# Shaping a minibinder against a YiaAB two helix domain-containing protein

Our target was a YiaAB two helix domain-containing protein from Bacteroidota.

Target sequence: MDTNNIYEGSNTKAFFNLAWISFGISFVGTMIGIYILEVSLPAKGFFLMSYLFSVSSCFTVAKVVRDKQEAERIIRKVEKAKTEKMINDYVSSEAN

Starting minibinder: PSQAEKIEFLLSGIRLGRSAARNIIAGLEADPDDNSELIAAFQNHVDTIDTMEAILEEELAAEN

Computed backbone of the complex, before any changes:
């Protein structure tokens, strides 16, 4: 199906999703690579811990950022509703 | 497989991850929402990979 009207939006989202999928594939490949690499146990531990910490940080920050953005959207909706209610109350009071 | 082949496999894996992280950063920079904390996390991941790559490239040269 060729849908040019949504192509730009879908293409940008597809590239972003592909990047996340590629990140996941690279994680699996890197873990296998560290496992098979014949280096001293302290060196292997260093690579493993450094890599896992970095990946874990990326996912943790992603969750925190998404939670923050959702909370901010809720706050903005509440603030907008309060403003509309105050205007409506004022208008109703004057109509009397 | 030889040690050199194992090093090359690991290099391929972390290079793919670096490329993916850079693409994620580019997507986040294009987003009008403030994603500076997440961009910084992925930039730090790229730096981690650069360090690992430098060590692995030196190890690969020693194998040759």
């Amino acid at each position: 199906m060729d849908t040019n009207n949504i192509y730009e939006g879908s293409n940008t989202k597809a590239f972003f999703n592909l990047a996340w999928i590629s990140f996941g594939i690279s994680f699996v490949g890197t873990m296998i690579g560290i496992y098979i690499l014949e280096v001293s146990l302290p060196a292997k531990g260093f690579f493993l811990m450094s890599y896992l910490f970095s990946v874990s940080s990326c996912f943790t920050v992603a969750k925190v950022v998404r939670d923050k953005q959702e909370a901010e959207r809720i706050i903005r909706k509440v603030e907008k509703a309060k403003t509309e209610k105050m205007i409506n109350d004022y208008v109703s009071s004057e109509a009397n | 497989p030889s040690q050199a082949e194992k090093i090359e496999f690991l290099l391929s894996g972390i290079r793919l991850g670096r490329s993916a992280a850079r693409n994620i950063i580019a997507g986040l920079e294009a987003d009008p929402d403030d994603n500076s904390e997440l961009i910084a996390a992925f930039q730090n991941h790229v730096d981690t990979i650069d360090t690992m790559e430098a060590i692995l490239e030196e190890e690969l040269a020693a194998e040759n």

Every structure and outcome here came from prediction, and none from measurement.

## The middle of the interface

The first design combined the binder swaps D33E, F42L, T48P and M52I, and where they were made, predicted affinity fell steeply. Beforehand, binder F42 had nestled against target W20, F23 and C58, while T48 and M52 covered the target's F47 to S54 stretch. Afterwards, the binder could not be placed reliably. Proline lacks the backbone NH that a helix uses for hydrogen bonding, so T48P may have disrupted the binder's second helix, though it was not tested alone.

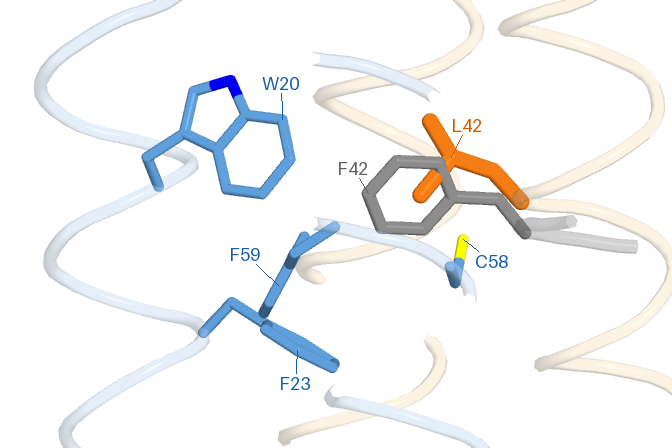
Binder swap F42L, with the old side chain in gray, the new one in orange, and target W20, F23, C58 and F59 in blue. Dashes in these pictures mark polar contacts in a single prediction; the description keeps to bonds found in a majority of the models.

Back on the starting design, our model suggested that G13E with E59R enhanced recognition of the target. Binder G13 had only grazed target S26 and T30. Now E13 rested against target G29, and both E13 and binder G17 made backbone hydrogen bonds to target S26. R59 also reached target V39, although binder F9 lost target I32. Either swap could have helped, and both went forward in the new running best.

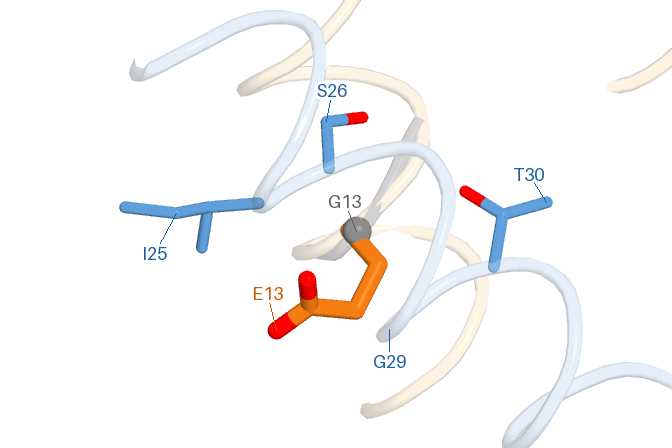
Binder swap G13E beside target I25, S26, G29 and T30.

## The two ends of the helical face

Introducing K6I, L10M and L38K was predicted to lower binding sharply. Binder position 6 lost its salt bridge to target E38, and position 10 traded target T30 for L37. At the other end, a lysine replaced the leucine that had sat against target V61 and A62. A charge on that nonpolar patch was plausibly costly.

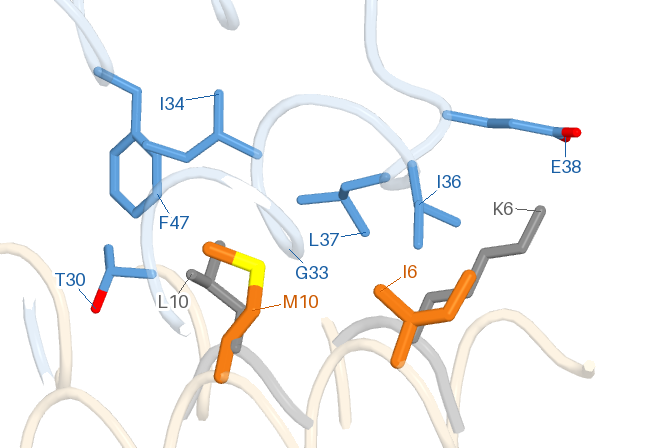
Binder swaps L10M and K6I near target T30, G33, I34, I36, L37 and E38.

With A20V and L38M, the binder was expected to bind less tightly. V20 still met target S22 and F23, and M38 even added target W20 and V65. But binder E13, I14 and L16 lost contacts with target S26 or T30. Perhaps the bulkier valine propped the first helix away from the target.

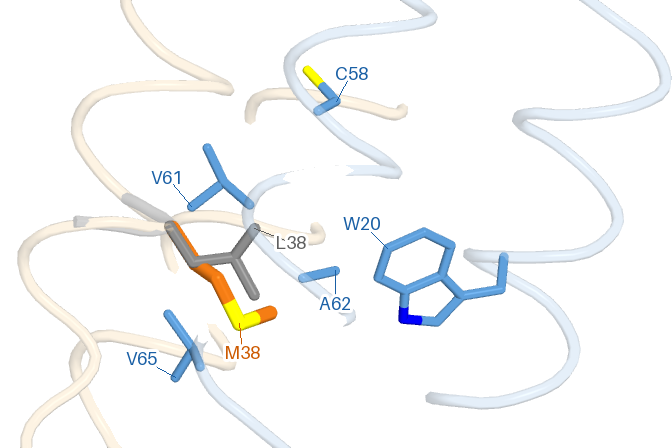
Binder swap L38M among target W20, V61, A62 and V65.

The computed effect of K6L, F9L and M52H on binding was detrimental. H52 gained a hydrogen bond to target S50 and kept target F47 and Y51 as neighbors. However, L6 could not pair with target E38, and L9 fell short of target G33. The new polar contact apparently did not cover those losses.

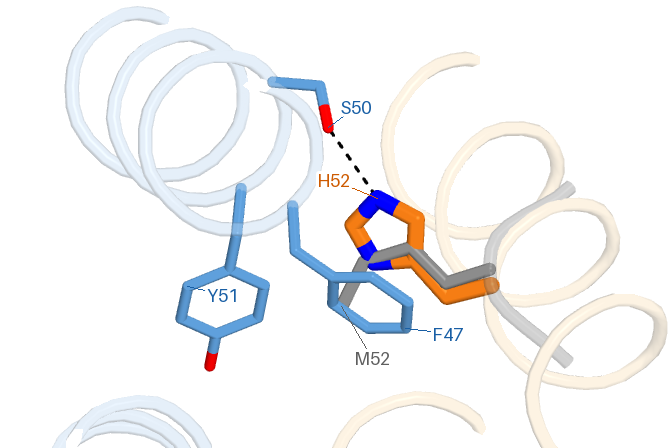
Binder swap M52H beside target F47, S50 and Y51.

The design with F9A, L28M, E37K and L56A seemingly had a far lower affinity than the running best, as modelled. The alanines gave up contact with target G33 and F47, while M28 stayed on target F16. K37 brought a positive charge close to target K68. Lost nonpolar contact and charge repulsion were both reasonable suspects.

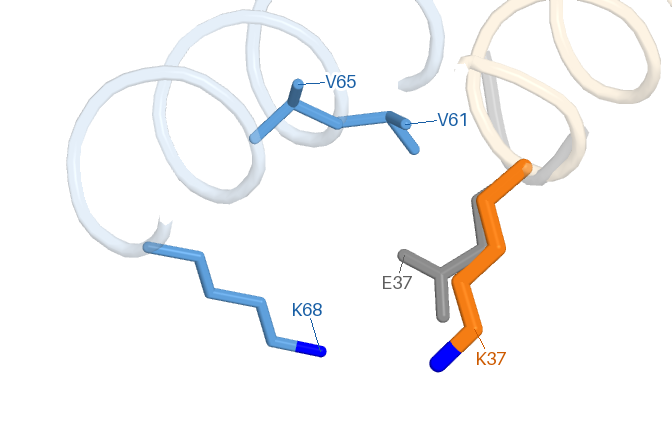
Binder swap E37K near target V61, V65 and K68.

Where K6N and N35S were made, predicted affinity was preserved. S35 kept the binder loop's hydrogen bond to target Q69, and binder F9 regained target I32. Notice that N6 gave up the salt bridge to target E38 with no evident net cost, so that loss alone probably did not explain the earlier setbacks. Neither swap was kept.

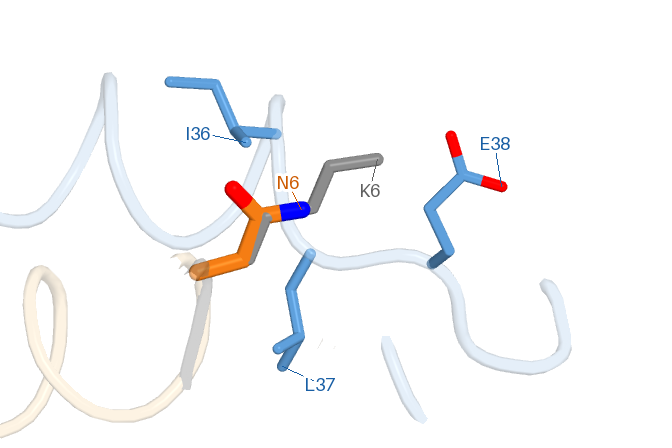
Binder swap K6N beside target I36, L37 and E38.

## Along the target's F15 to T30 stretch

Our model suggested that E13I, A20G, I24F and L28Q together severely hindered recognition of the target. Binder A20, I24 and L28 had covered a largely aromatic surface around target F16, W20 and F23. No dependable bound arrangement emerged, leaving only inference: glycine may have loosened the helix, phenylalanine may have crowded the site, and glutamine may have suited F16 poorly.

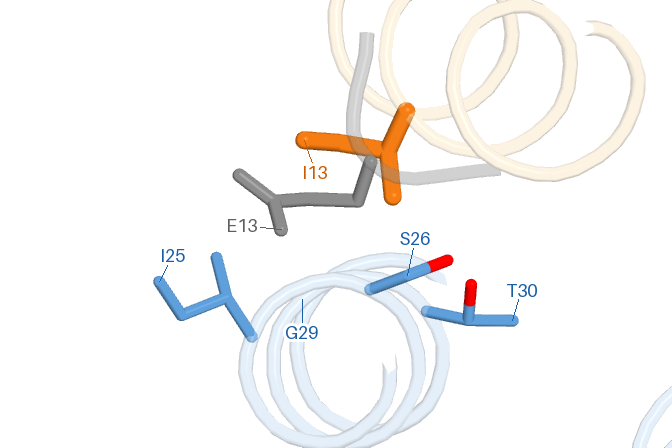
Binder swap E13I with target I25, S26, G29 and T30.

Introducing E13F and N23D was predicted to leave binding intact. D23 lost the contact with target F15, while F13 kept both the contact with target G29 and the backbone hydrogen bond to target S26. Since such different side chains did the same job, binder position 13 probably did not need a charge. The running best stayed unchanged.

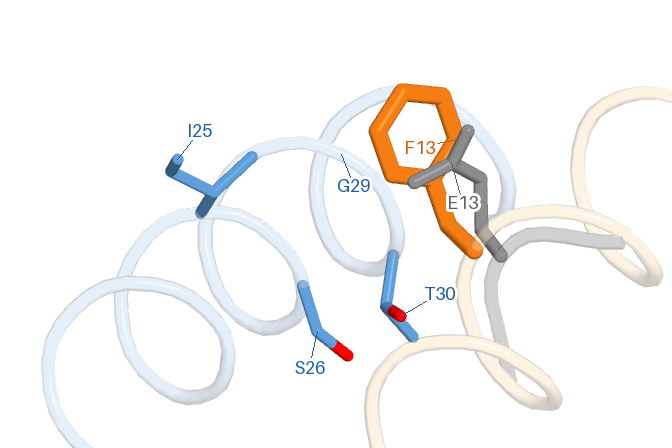
Binder swap E13F facing target I25, S26, G29 and T30.

## The target's aromatic patches

With M52I and R59E, the binder was expected to bind about as tightly, and neither swap went forward. I52 held on to target F47 but lost Y51, and E59 only skimmed target V39. Undoing the arginine at so little apparent cost hinted that G13E had mattered more in the earlier gain, although M52I clouded the comparison.

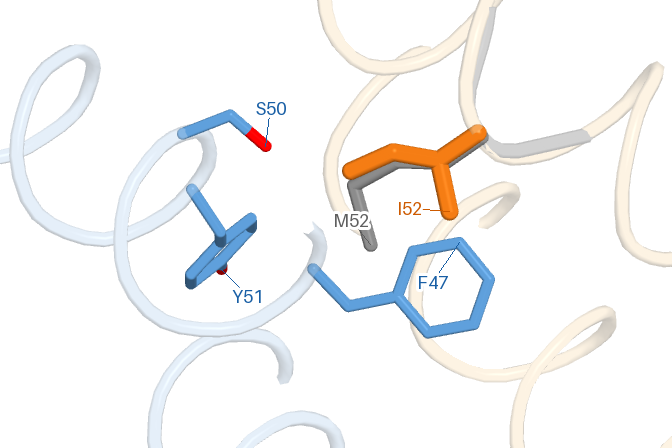
Binder swap M52I near target F47, S50 and Y51.

The predicted effect of K6L, I24L, D33M and E37D was strongly detrimental. Leucine matches isoleucine in size but branches differently, and L24 lost target F23. Binder positions 6 and 33 also lost salt bridges to target E38 and R73, respectively. D37 formed one with target K68, which evidently did not compensate.

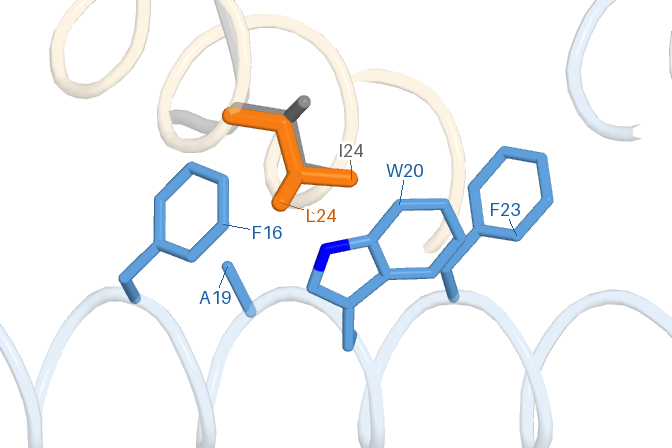
Binder swap I24L among target F16, A19, W20 and F23.

## From target S22 to the E38 loop

Seemingly, the design with Q3R, L10T and L16Y had a higher computed affinity than the running best. R3 formed a salt bridge with target E38, where glutamine had bonded to the backbone. T10 gave up target T30 and I34 but hydrogen-bonded to the backbone of target G33, which has no side chain to shield it. Binder L16 had met only target S26, whereas Y16 also lay against I25 and hydrogen-bonded to S22. These gains seemed to outweigh the loss of the backbone hydrogen bonds to target S26, and all three swaps were carried forward.

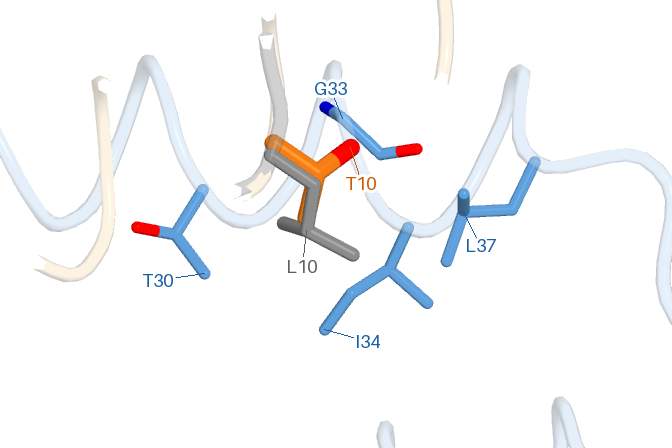
Binder swap L10T beside target T30, G33, I34 and L37.

Where R3Q, Y16L and F42L were made, modelled affinity dropped. The reversions removed position 3's salt bridge and position 16's hold on target S22 and I25, although the backbone bonds to target S26 returned. L42 kept target C58 but lost W20 and F23. Either the reversions or the missing ring at position 42 could have been responsible.

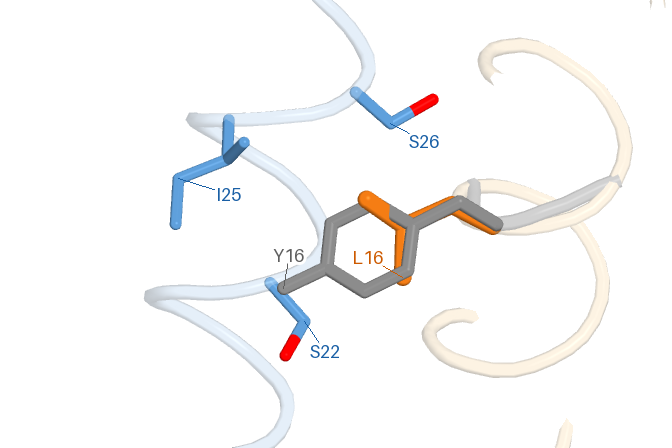
Binder swap Y16L near target S22, I25 and S26.

## The target's F46 to Q69 helix and the interface edges

Our model suggested that E5D, E37L, N44S and V46I enhanced recognition of the target. In the running best, binder E37 had paired with target K68; L37 instead leaned on target V61, a natural partner for a nonpolar side chain. Binder D34 also gained a backbone hydrogen bond to target Q69, while I24 lost target F16. The other swapped positions had little or no target contact before or after, making E37L the likeliest contributor, though unproven. All four entered the running best.

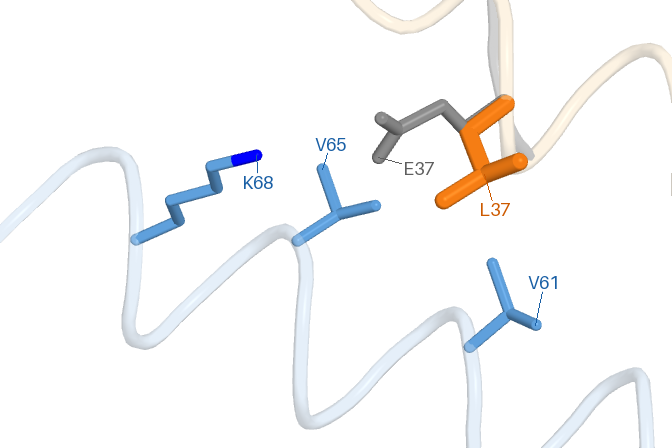
Binder swap E37L beside target V61, V65 and K68.

Introducing T10Y, F42M and H45Y was predicted to lower binding greatly. Binder H45 had fitted among target F23, Y51, S54 and C58, hydrogen-bonding to S54, and T10 had sat close against target G33. The new complex was too uncertain to interpret. The tyrosines may have been too large for those spaces, and M42 removed an aromatic partner of target W20 and F23.

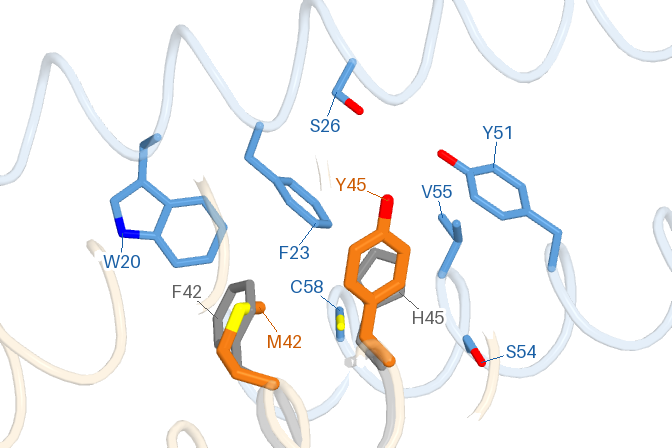
Binder swaps H45Y and F42M among target W20, F23, Y51, S54 and C58.

With T10L, A40E, H45S and R59E, the binder was expected to bind far less tightly, and again its placement was unresolved. Binder A40 had made no steady contact, and both L10 and E59 had been accommodated in the starting design. That pointed tentatively to H45S, since serine would fill little of the histidine's space.

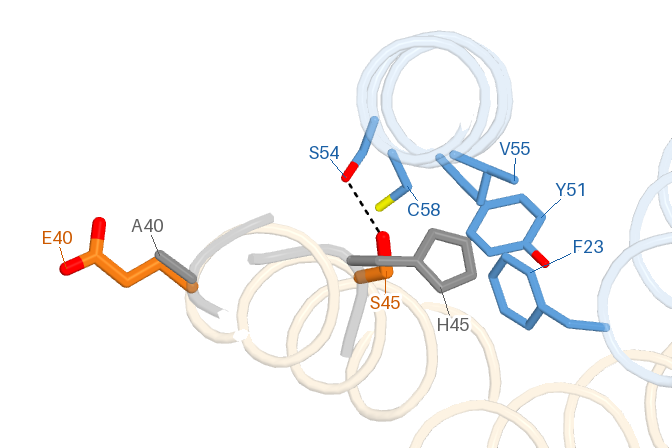
Binder swaps H45S and A40E with target F23, Y51, S54 and C58.

The design with E13Q, N23F, D34H and H45S seemingly had a much lower predicted affinity than the running best. This time we could see the contacts: S45 still hydrogen-bonded to target S54 but no longer pressed against F23, Y51 or C58. H34 lost the backbone bond to target Q69, Q13 stayed on target G29, and binder F23 added target A19. Hydrogen bonding at position 45 appeared to be a poor substitute for the ring, though the other swaps may have contributed.

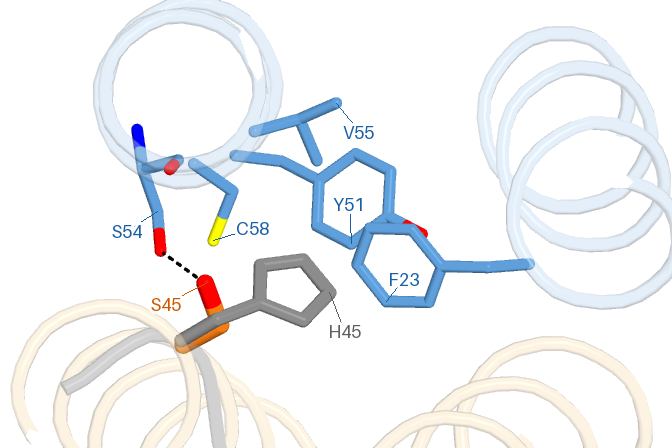
Binder swap H45S among target F23, Y51, S54, V55 and C58.

The modelled effect of K6E, N23G and I55V on binding was heavily detrimental. E6 put a negative charge beside target E38, and binder R3 lost its close fit against that residue. G23 lost target F15, and V55 lost target F46. Given that neutral asparagine had been tolerated at position 6, repulsion and the trimmed side chains were likelier causes than the missing salt bridge.

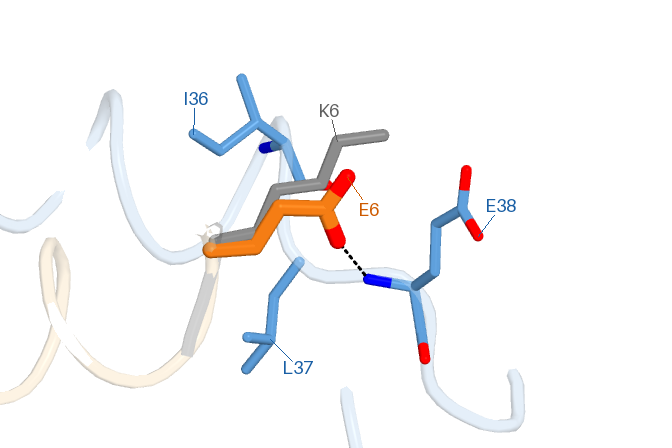
Binder swap K6E near target I36, L37 and E38.

## What this target wanted from a binder

The overall best was the design that added E5D, E37L, N44S and V46I to the earlier G13E, E59R, Q3R, L10T and L16Y. It was predicted to bind far better than the start, with a confidently modelled interface.

Final minibinder: PSRADKIEFTLSEIRYGRSAARNIIAGLEADPDDNSLLIAAFQSHIDTIDTMEAILEERLAAEN

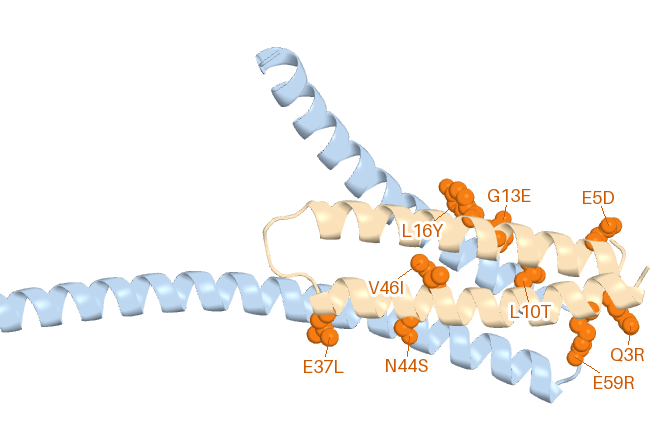
The whole final complex, with the target in pale blue, the binder in pale orange, and side chains that differ from the start as orange spheres.

Because swaps always came in groups, the lessons for single positions remained inferences. At the center, the predictions favored an aromatic F42 against target W20 and F23, and H45 for both its fit and its hydrogen bond to target S54. Around these, they favored a small A20 and nonpolar binder side chains: I24 and L28 along target F16 to F23, L37 and L38 at target V61, and M52, I55 and L56 around target F47.

On the binder's first helix, the predictions favored hydroxyl-bearing T10 and Y16, facing target G33 and S22, and positive R3 and K6 near target E38, although asparagine was tolerated at position 6. Position 13 accepted glutamate or phenylalanine, and the binder's loop supplied hydrogen bonds to target Q69.

The predictions disfavored designs that put like charges beside target E38 or K68, a lysine at binder position 38, or a new proline or glycine within a helix. They also went against every design that changed the size or shape of binder A20, I24, F42 or H45.